# Side-chain requirements for a minibinder to a phage tail assembly chaperone-like protein

The target, a phage tail assembly chaperone-like domain-containing protein from Betaproteobacteria, presents a surface where charged and polar groups lie among nonpolar ones. A binder must displace water from this surface without stranding buried charges or hydrogen-bonding groups. All structures and outcomes here are computed rather than measured, and real binding may differ.

Target sequence: MKMFYSKSKCGFYNREIHGDNIPADAIEITHDEHAALLAGQSAGQRIEADEHGHPVLCDAPAPDDDALADAARARRDALITATDYLLMPDYPISAAQLAEVRAYRQALRDLPLQPGFPIHIDWPQ

Starting minibinder, 83 residues: RKILKVTVSKDNTASVKYYDDDNDEPAKDFSVTVGEDNYIPYVYIADKDGEYPSRSVAIPKDADYAIYIDLSGKYRIYVERIR

The two are predicted to dock like this:
């Protein structure tokens, strides 16, 4: 898929999708350039135009993630609470199953320690 | 508030839903294309009219993912693993 990048719109464009709506300042980027930009984005960098209008990777500012962090913590708390019955003193659970439940709960408690939190979260199973 | 939610399954099925707090029936047409460049899988999310910036988002194929794009501000992208 052939991609174009527009500095004025801060976005990628495609001739098949956008037709004549591609901004006049858009420049064609190669598949190799697009892949490099994707890799940097996955590593937490952001994409900006340089002085020539080419998309380049920049160190991301701290993300505005308060709402995502709040939602993630609420979901984590709900998931932990859903397992509380498995820890009741009289609940019939094997030692191996109990160890799995405790590991699951600990992984949930440790969500904020993940490198991608709260933007990219690997939710425990 | 204007939010775009995209879901992408590891079998390359994708859907998009546009939310607008000021409009019960938003009539905005977005396309979602699943692609791969140099073995890096991604999702291309495009406003066909060109009003909002289109985004390419790298998405691993090890799970299902939700992508949230805040269209009201800095166009930040939030990625959440679902499964």
């Amino acid at each position: 898929m052939k991609m174009f990048y527009s500095k004025s719109k801060c976005g990628f464009y495609n001739r098949e999708i956008h037709g004549d709506n591609i901004p006049a300042d858009a420049i064609e980027i190669t598949h190799d350039e697009h892949a490099a930009l994707l890799a940097g984005q996955s590593a937490g960098q952001r994409i900006e135009a340089d002085e020539h209008g080419h998309p380049v990777l920049c160190d991301a500012p701290a993300p505005d993630d308060d709402a995502l962090a709040d939602a993630a913590r609420a979901r984590r708390d709900a998931l932990i609470t859903a397992t509380d019955y498995l820890l009741m003193p009289d609940y019939p659970i094997s030692a191996a199953q109990l160890a799995e439940v405790r590991a699951y709960r600990q992984a949930l408690r440790d969500l904020p320690l993940q490198p991608g939190f709260p933007i990219h979260i690997d939710w425990p199973q | 508030r204007k939010i775009l939610k995209v879901t992408v399954s590891k079998d390359n099925t994708a859907s998009v839903k546009y939310y607008d707090d000021d409009n019960d029936e938003p009539a905005k047409d977005f396309s979602v294309t699943v692609g791969e460049d140099n073995y890096i899988p991604y999702v291309y999310i495009a406003d066909k009219d060109g009003e909002y910036p289109s985004r390419s988002v790298a998405i691993p194929k090890d799970a299902d993912y939700a992508i949230y794009i805040d269209l009201s501000g800095k166009y930040r992208i939030y990625v959440e693993r679902i499964r």

Each variant is compared with the parent sequence, the best design up to that point. Mutations always refer to the binder.

## Y42F+S54T+R55G

Predicted affinity decreases with Y42F+S54T+R55G. Strand 4 loses a hydroxyl, while strand 5 gains a branched side chain and a flexible glycine. Neither the starting design nor this variant has a reliable placement on the target, so contacts cannot explain the difference.

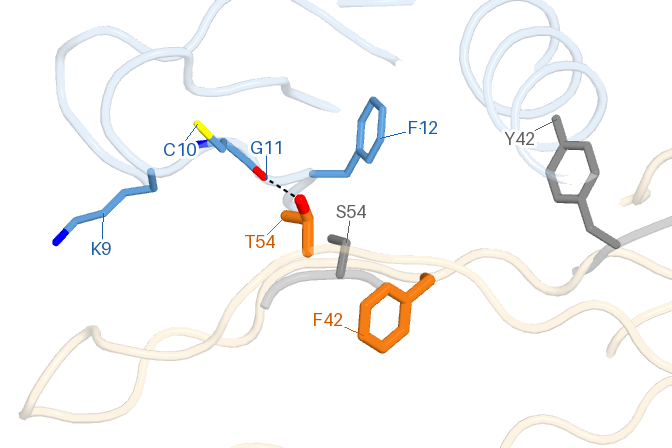
Y42F+S54T near target K9, C10, G11 and F12, with old side chains overlaid in gray, new ones in orange and target residues in blue. Throughout, dashed lines are the polar contacts of just the one model drawn; the description keeps to bonds found in a majority of the models.

## K48Y+R76Y+I82D

K48Y+R76Y+I82D leaves predicted affinity about the same. Two basic loop residues become aromatic and strand 7 gains an acid, but the binding mode remains undefined. The mutations are not kept.

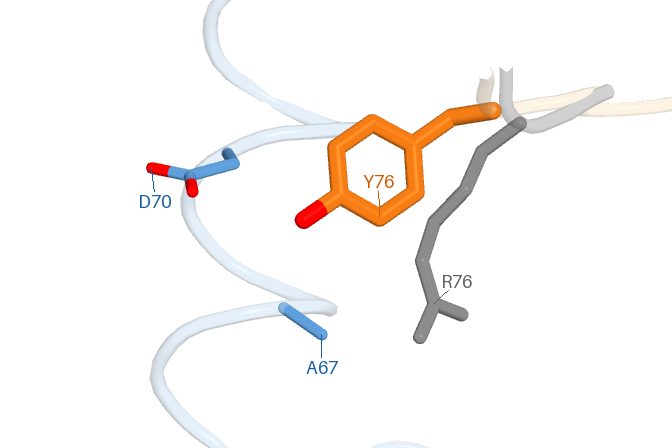
R76Y with target A67 and D70.

## D49E+A58I+V79L

The combination D49E+A58I+V79L is expected to hurt. It lengthens a loop acid and enlarges nonpolar side chains on strands 5 and 7, without producing an interface dependable enough to interpret.

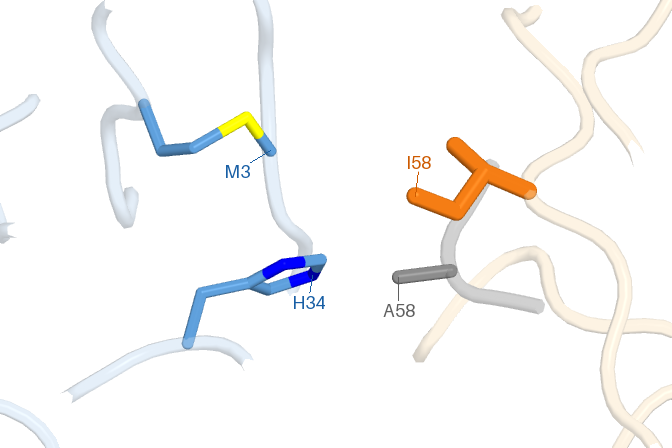
A58I with target M3 and H34.

## N38R+Y42V+A46S+S56Q

With N38R+Y42V+A46S+S56Q, predicted affinity decreases. A loop gains a positive charge, strand 4 loses a ring and a small nonpolar residue, and strand 5 acquires an amide. Where these groups would meet the target is uncertain.

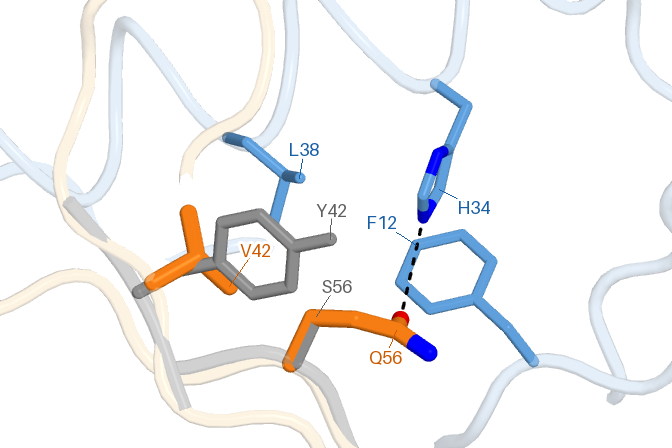
S56Q+Y42V alongside target F12, H34 and L38.

## P53V+R55W+V57H+R81M

P53V+R55W+V57H+R81M is expected to hurt binding. The variant removes a loop proline and two arginines and places aromatic rings on strand 5, yet the binder still has no settled position.

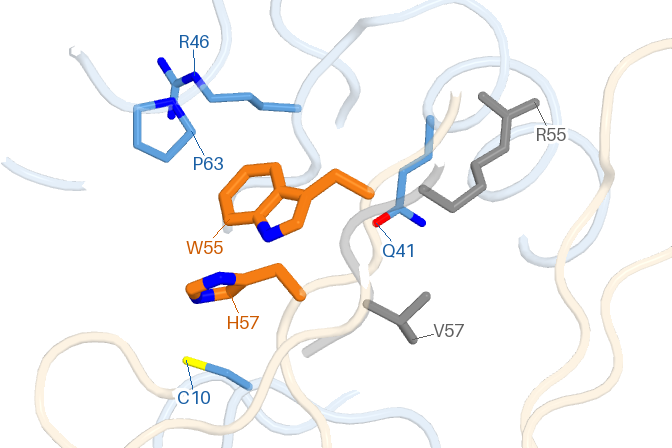
R55W+V57H with target C10, Q41, R46 and P63.

## D37N+Y42Q+D49T+A58L

For D37N+Y42Q+D49T+A58L, predicted affinity again decreases. Acids on strand 3 and in a loop become neutral, strand 4 trades a ring for an amide, and strand 5 gains a leucine. No trustworthy contacts are available to suggest a cause.

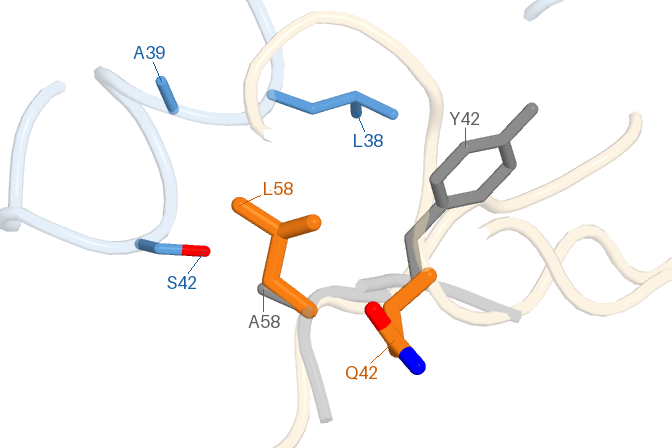
Y42Q+A58L near target L38, A39 and S42.

## P53S+V57S+Y65S+V79E

Introducing P53S+V57S+Y65S+V79E lowers predicted affinity. Small polar or charged residues replace a loop proline and good sheet formers on strands 5, 6 and 7. This could weaken the binder's own fold, although the unresolved complex offers no direct evidence.

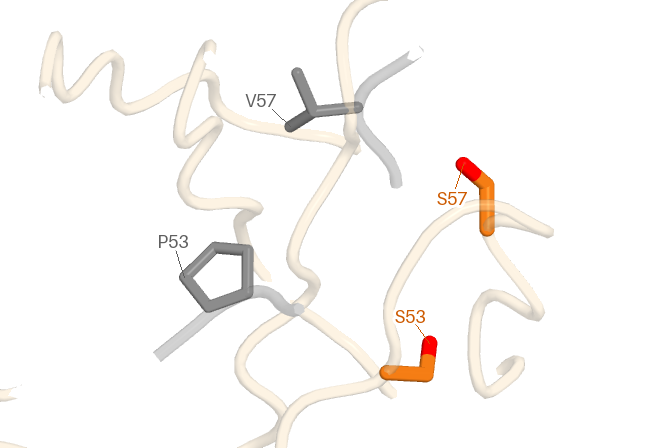
P53S+V57S, with no target residue close enough to draw.

## Y42T+V57Y+A58R+E80D

Y42T+V57Y+A58R+E80D is expected to hurt. Bulk shifts from strand 4 to strand 5, and an acid on strand 7 shortens. The orientation of the binder stays in doubt.

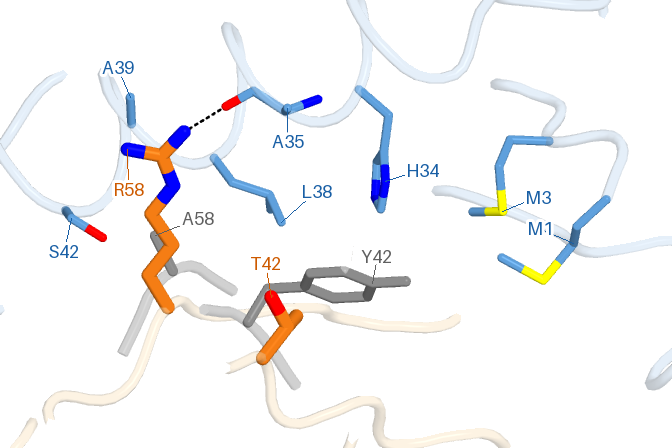
A58R+Y42T with target M1, M3, H34, A35, L38, A39 and S42.

## S56V+Y78A+R81A+R83K

In the S56V+Y78A+R81A+R83K variant, predicted affinity decreases. Strand 5 loses a hydroxyl, strand 7 loses two large side chains, and the terminal residue stays basic. No clear interface emerges to account for the result.

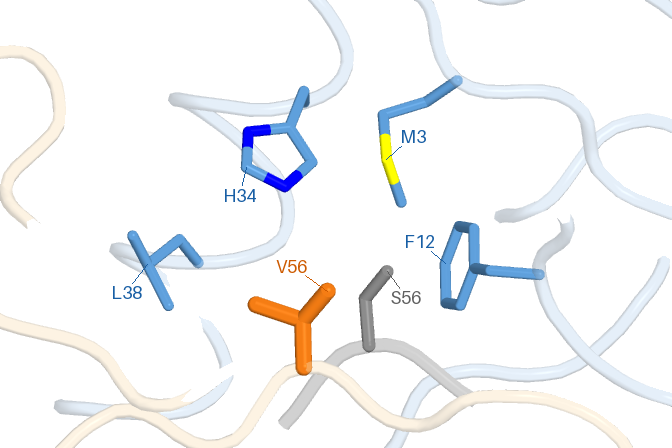
S56V with target M3, F12, H34 and L38.

## S54R+S56T+Y65D+Y78A

S54R+S56T+Y65D+Y78A is also expected to hurt. Both strand 5 serines grow, and strands 6 and 7 each lose a tyrosine, with the binding geometry still uncertain. The starting design remains the parent sequence.

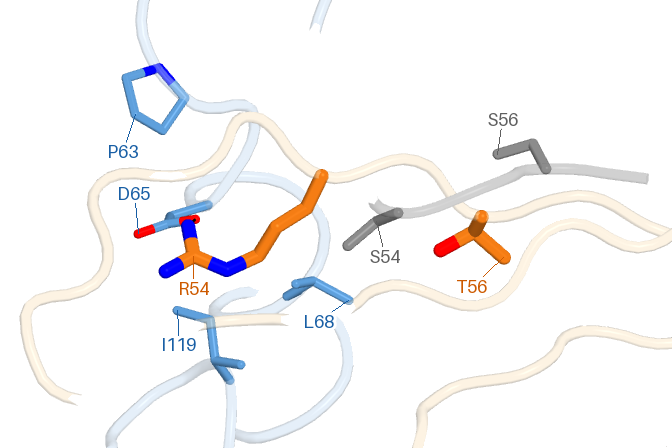
S54R+S56T near target P63, D65, L68 and I119.

## K5F+K17F+R55Q

With K5F+K17F+R55Q, predicted affinity increases greatly, and the binder takes up a defined position. On strand 1, F5 rests against target R75 and W123. On strand 2, F17 covers target A74, R75 and A78, a helical face whose small alanines leave room for a flat ring. Q55, on strand 5, only grazes target C10, G11 and F12.

Phenylalanine plausibly buries this helical surface well, whereas lysines would be costly to desolvate and would bring positive charge near target R75. The individual contributions are not separated, and all three mutations enter the parent sequence.

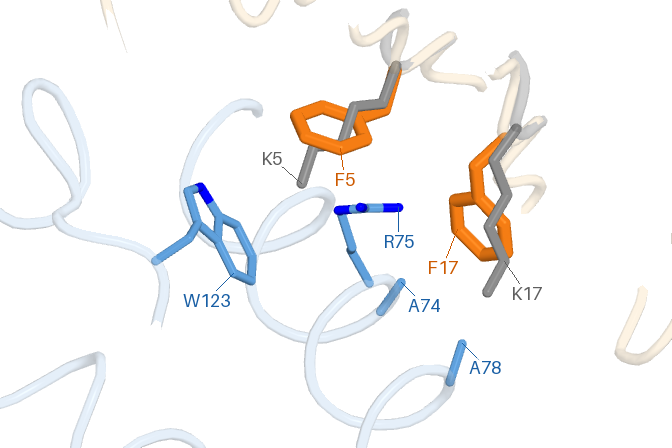
K17F+K5F with target A74, R75, A78 and W123.

## F5V+Y44E+D49S+R76P

F5V+Y44E+D49S+R76P sharply decreases predicted affinity, and the defined placement is lost. In the parent sequence, Y44 on strand 4 lies against target M1, M3, N14 and I17 and hydrogen-bonds to the N14 backbone. Glutamate probably suits this partly nonpolar patch poorly.

Valine also offers less surface than F5 to target R75 and W123. Proline cannot reproduce the hydrogen bond from binder R76 to the target A62 backbone, while binder D49 had only a marginal contact with target N21 to lose.

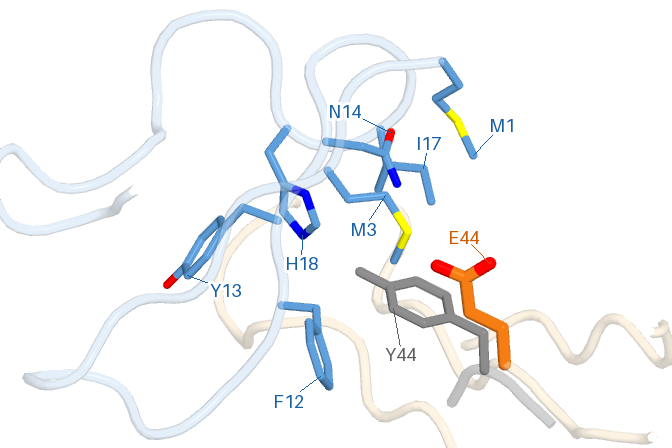
Y44E with target M1, M3, F12, Y13, N14, I17 and H18.

## R1K+F5M+K48R+Y68H

R1K+F5M+K48R+Y68H is expected to hurt severely, leaving no reliable binding mode. In the parent sequence, R1 forms a salt bridge with target D70, and Y68 on strand 6 contacts target L68 and hydrogen-bonds to W123. The binder's K48 merely brushes target I17 and H18.

Positions 1 and 48 keep their charge and position 5 stays hydrophobic, which suggests that shape or hydrogen-bond geometry matters somewhere in this set.

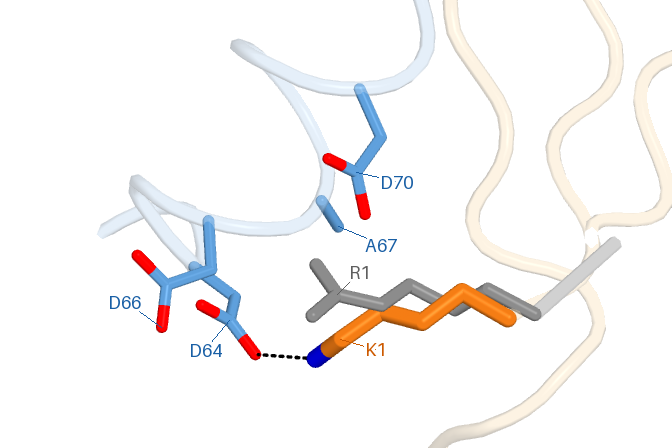
R1K near target D64, D66, A67 and D70.

## F17W+I40M+G50E

For F17W+I40M+G50E, predicted affinity decreases steeply and the complex becomes ill-defined. Tryptophan may be too large for the site that F17 occupies over target A74, R75 and A78. On strand 4, flexible methionine replaces the branched I40 that fits against target A35, L38 and A39. Binder G50 hydrogen-bonds through its backbone to target Y13, possibly from a loop conformation that glutamate disfavors. Any of these changes could be responsible.

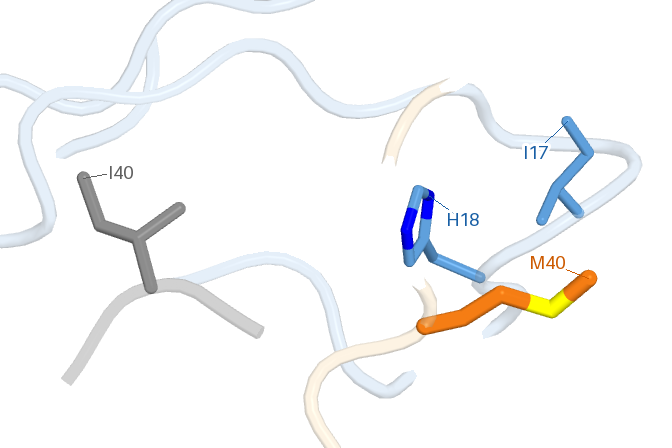
I40M with target I17 and H18.

## F5D+Y52I+Y68Q+R76W

F5D+Y52I+Y68Q+R76W is expected to hurt greatly, and the binder again loses its definite position. Aspartate might in principle pair with target R75, but it lacks the ring surface of F5. The variant also replaces Y68, which engages target L68 and W123, and R76, which engages target P61 and A62. Binder Y52 makes only a glancing contact with target Y13 in the parent sequence, so its replacement seems a less likely cause.

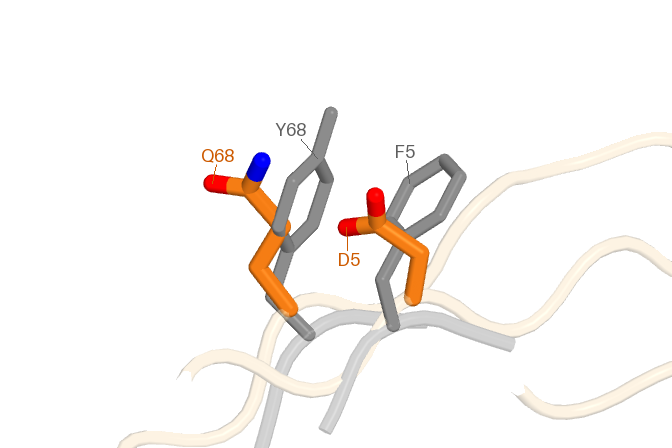
Y68Q+F5D, with no target residue within drawing distance.

## Y18L+T33I+Y39G+Y44F

With Y18L+T33I+Y39G+Y44F, predicted affinity increases. On strand 3, I33 reaches target I17, where threonine had no persistent contact. F44 gives up the hydrogen bond to the target N14 backbone and the contact with M1, but retains M3, N14 and I17 and adds F12 and H18. A more continuous nonpolar surface around target I17 may explain the gain. Positions 18 and 39 make no lasting target contact before or after mutation, though indirect effects are possible.

The interface also adjusts elsewhere. Binder I3 moves from target A71 to D70 and A74, and binder R1 shifts its packing from target A67 to D70. All four mutations are carried into the parent sequence.

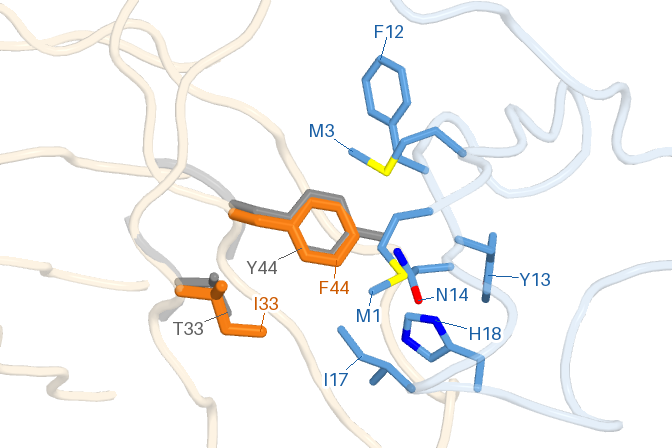
Y44F+T33I with target M1, M3, F12, Y13, N14, I17 and H18.

## N38Q+I40V+A58H+Y75K

N38Q+I40V+A58H+Y75K causes a large decrease in predicted affinity. In the binder's loop, Q38 touches target H31 and A35 but lacks the hydrogen bond that N38 makes to target D32. The shorter V40 keeps target L38 and loses A35 and A39, and K75 does not maintain the tyrosine's contact with target C10.

H58 preserves the backbone hydrogen bond to target Q41 and adds a contact with S42, and binder R76 gains a salt bridge to target D64. These additions apparently cannot offset the losses, and the variant is discarded.

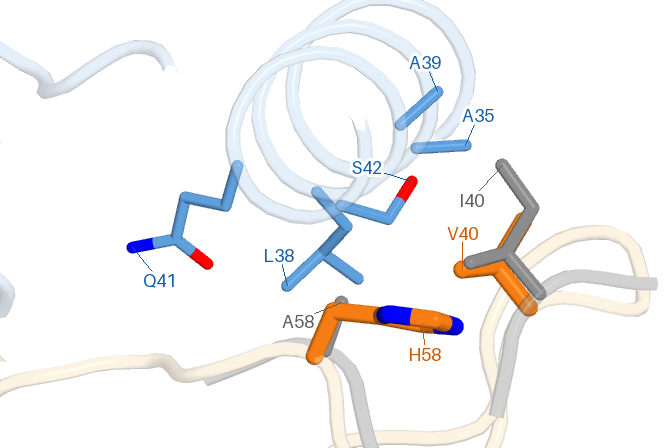
A58H+I40V alongside target A35, L38, A39, Q41 and S42.

## F17G+Y19N+S54N

F17G+Y19N+S54N is expected to hurt substantially. In the parent sequence, F17 now lies on target D77, A78 and T81, and Y19 on target R73, A74 and D77. Glycine retains none of this packing and N19 only skims target D77, so strand 2 largely releases the helix.

N54 keeps the serine's hydrogen bonds to the target F12 backbone and H18 and adds another to F12. Nearby, however, binder D49 and G50 lose their backbone hydrogen bonds to target N21 and Y13. Removal of the two rings is the likeliest cause, although N54 may contribute. The parent sequence is retained.

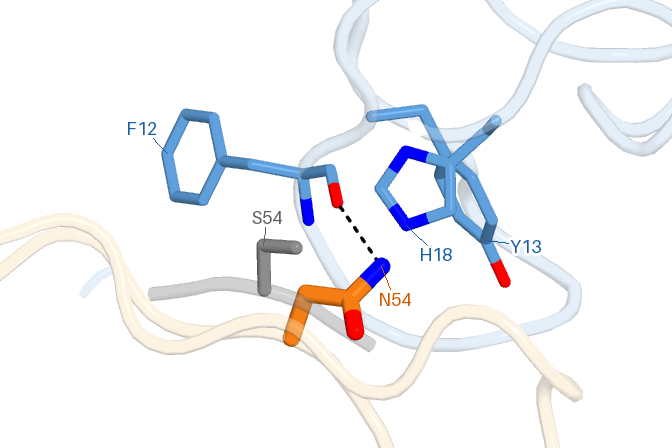
S54N with target F12, Y13 and H18.

## K5F+K17F+Y18L+T33I+Y39G+Y44F+R55Q

The best design overall carries these seven mutations. Its interface is confidently modelled, and its predicted affinity is far above that of the starting design.

Final sequence: RKILFVTVSKDNTASVFLYDDDNDEPAKDFSVIVGEDNGIPYVFIADKDGEYPSQSVAIPKDADYAIYIDLSGKYRIYVERIR

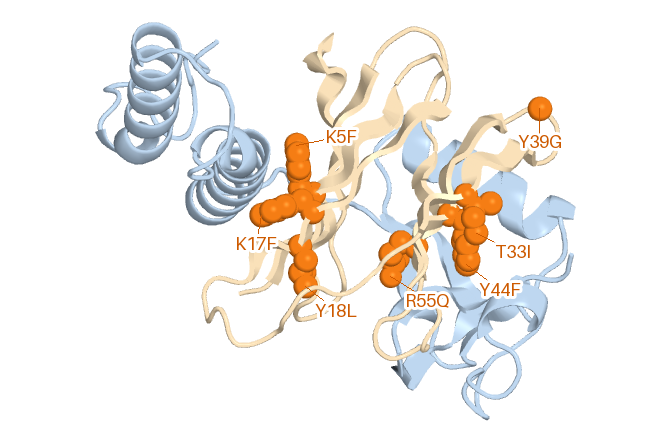
The final complex, with the target in pale blue, the binder in pale orange and side chains that differ from the start as orange spheres.

The predictions favor nonpolar coverage of three target regions. Along the helix from target D70 to T81, they favor aromatic rings at binder positions 5, 17 and 19, flanked by I3 and the R1 salt bridge. Around target M3, F12 and I17, they favor binder F44 with I33 beside it. Over target A35, L38 and A39, they favor isoleucine at binder position 40, with Y42 and A58 also meeting target L38.

Polar contacts appear to hold these regions in register. Binder D37 hydrogen-bonds to target H31 and H34, and binder N38 to target D32. On strand 5, S54 pairs with the target F12 backbone and bonds to H18, while S56 bonds to target H34 and Q41.

The predictions disfavor charged residues at binder positions 5, 17 and 44, removal of the interface rings, and even modest changes of shape such as F5M, F17W, I40M and I40V. Each of these occurs alongside other mutations, so the preferences are inferences, but together they point to closely fitted aromatic and branched side chains bordered by intact hydrogen bonds.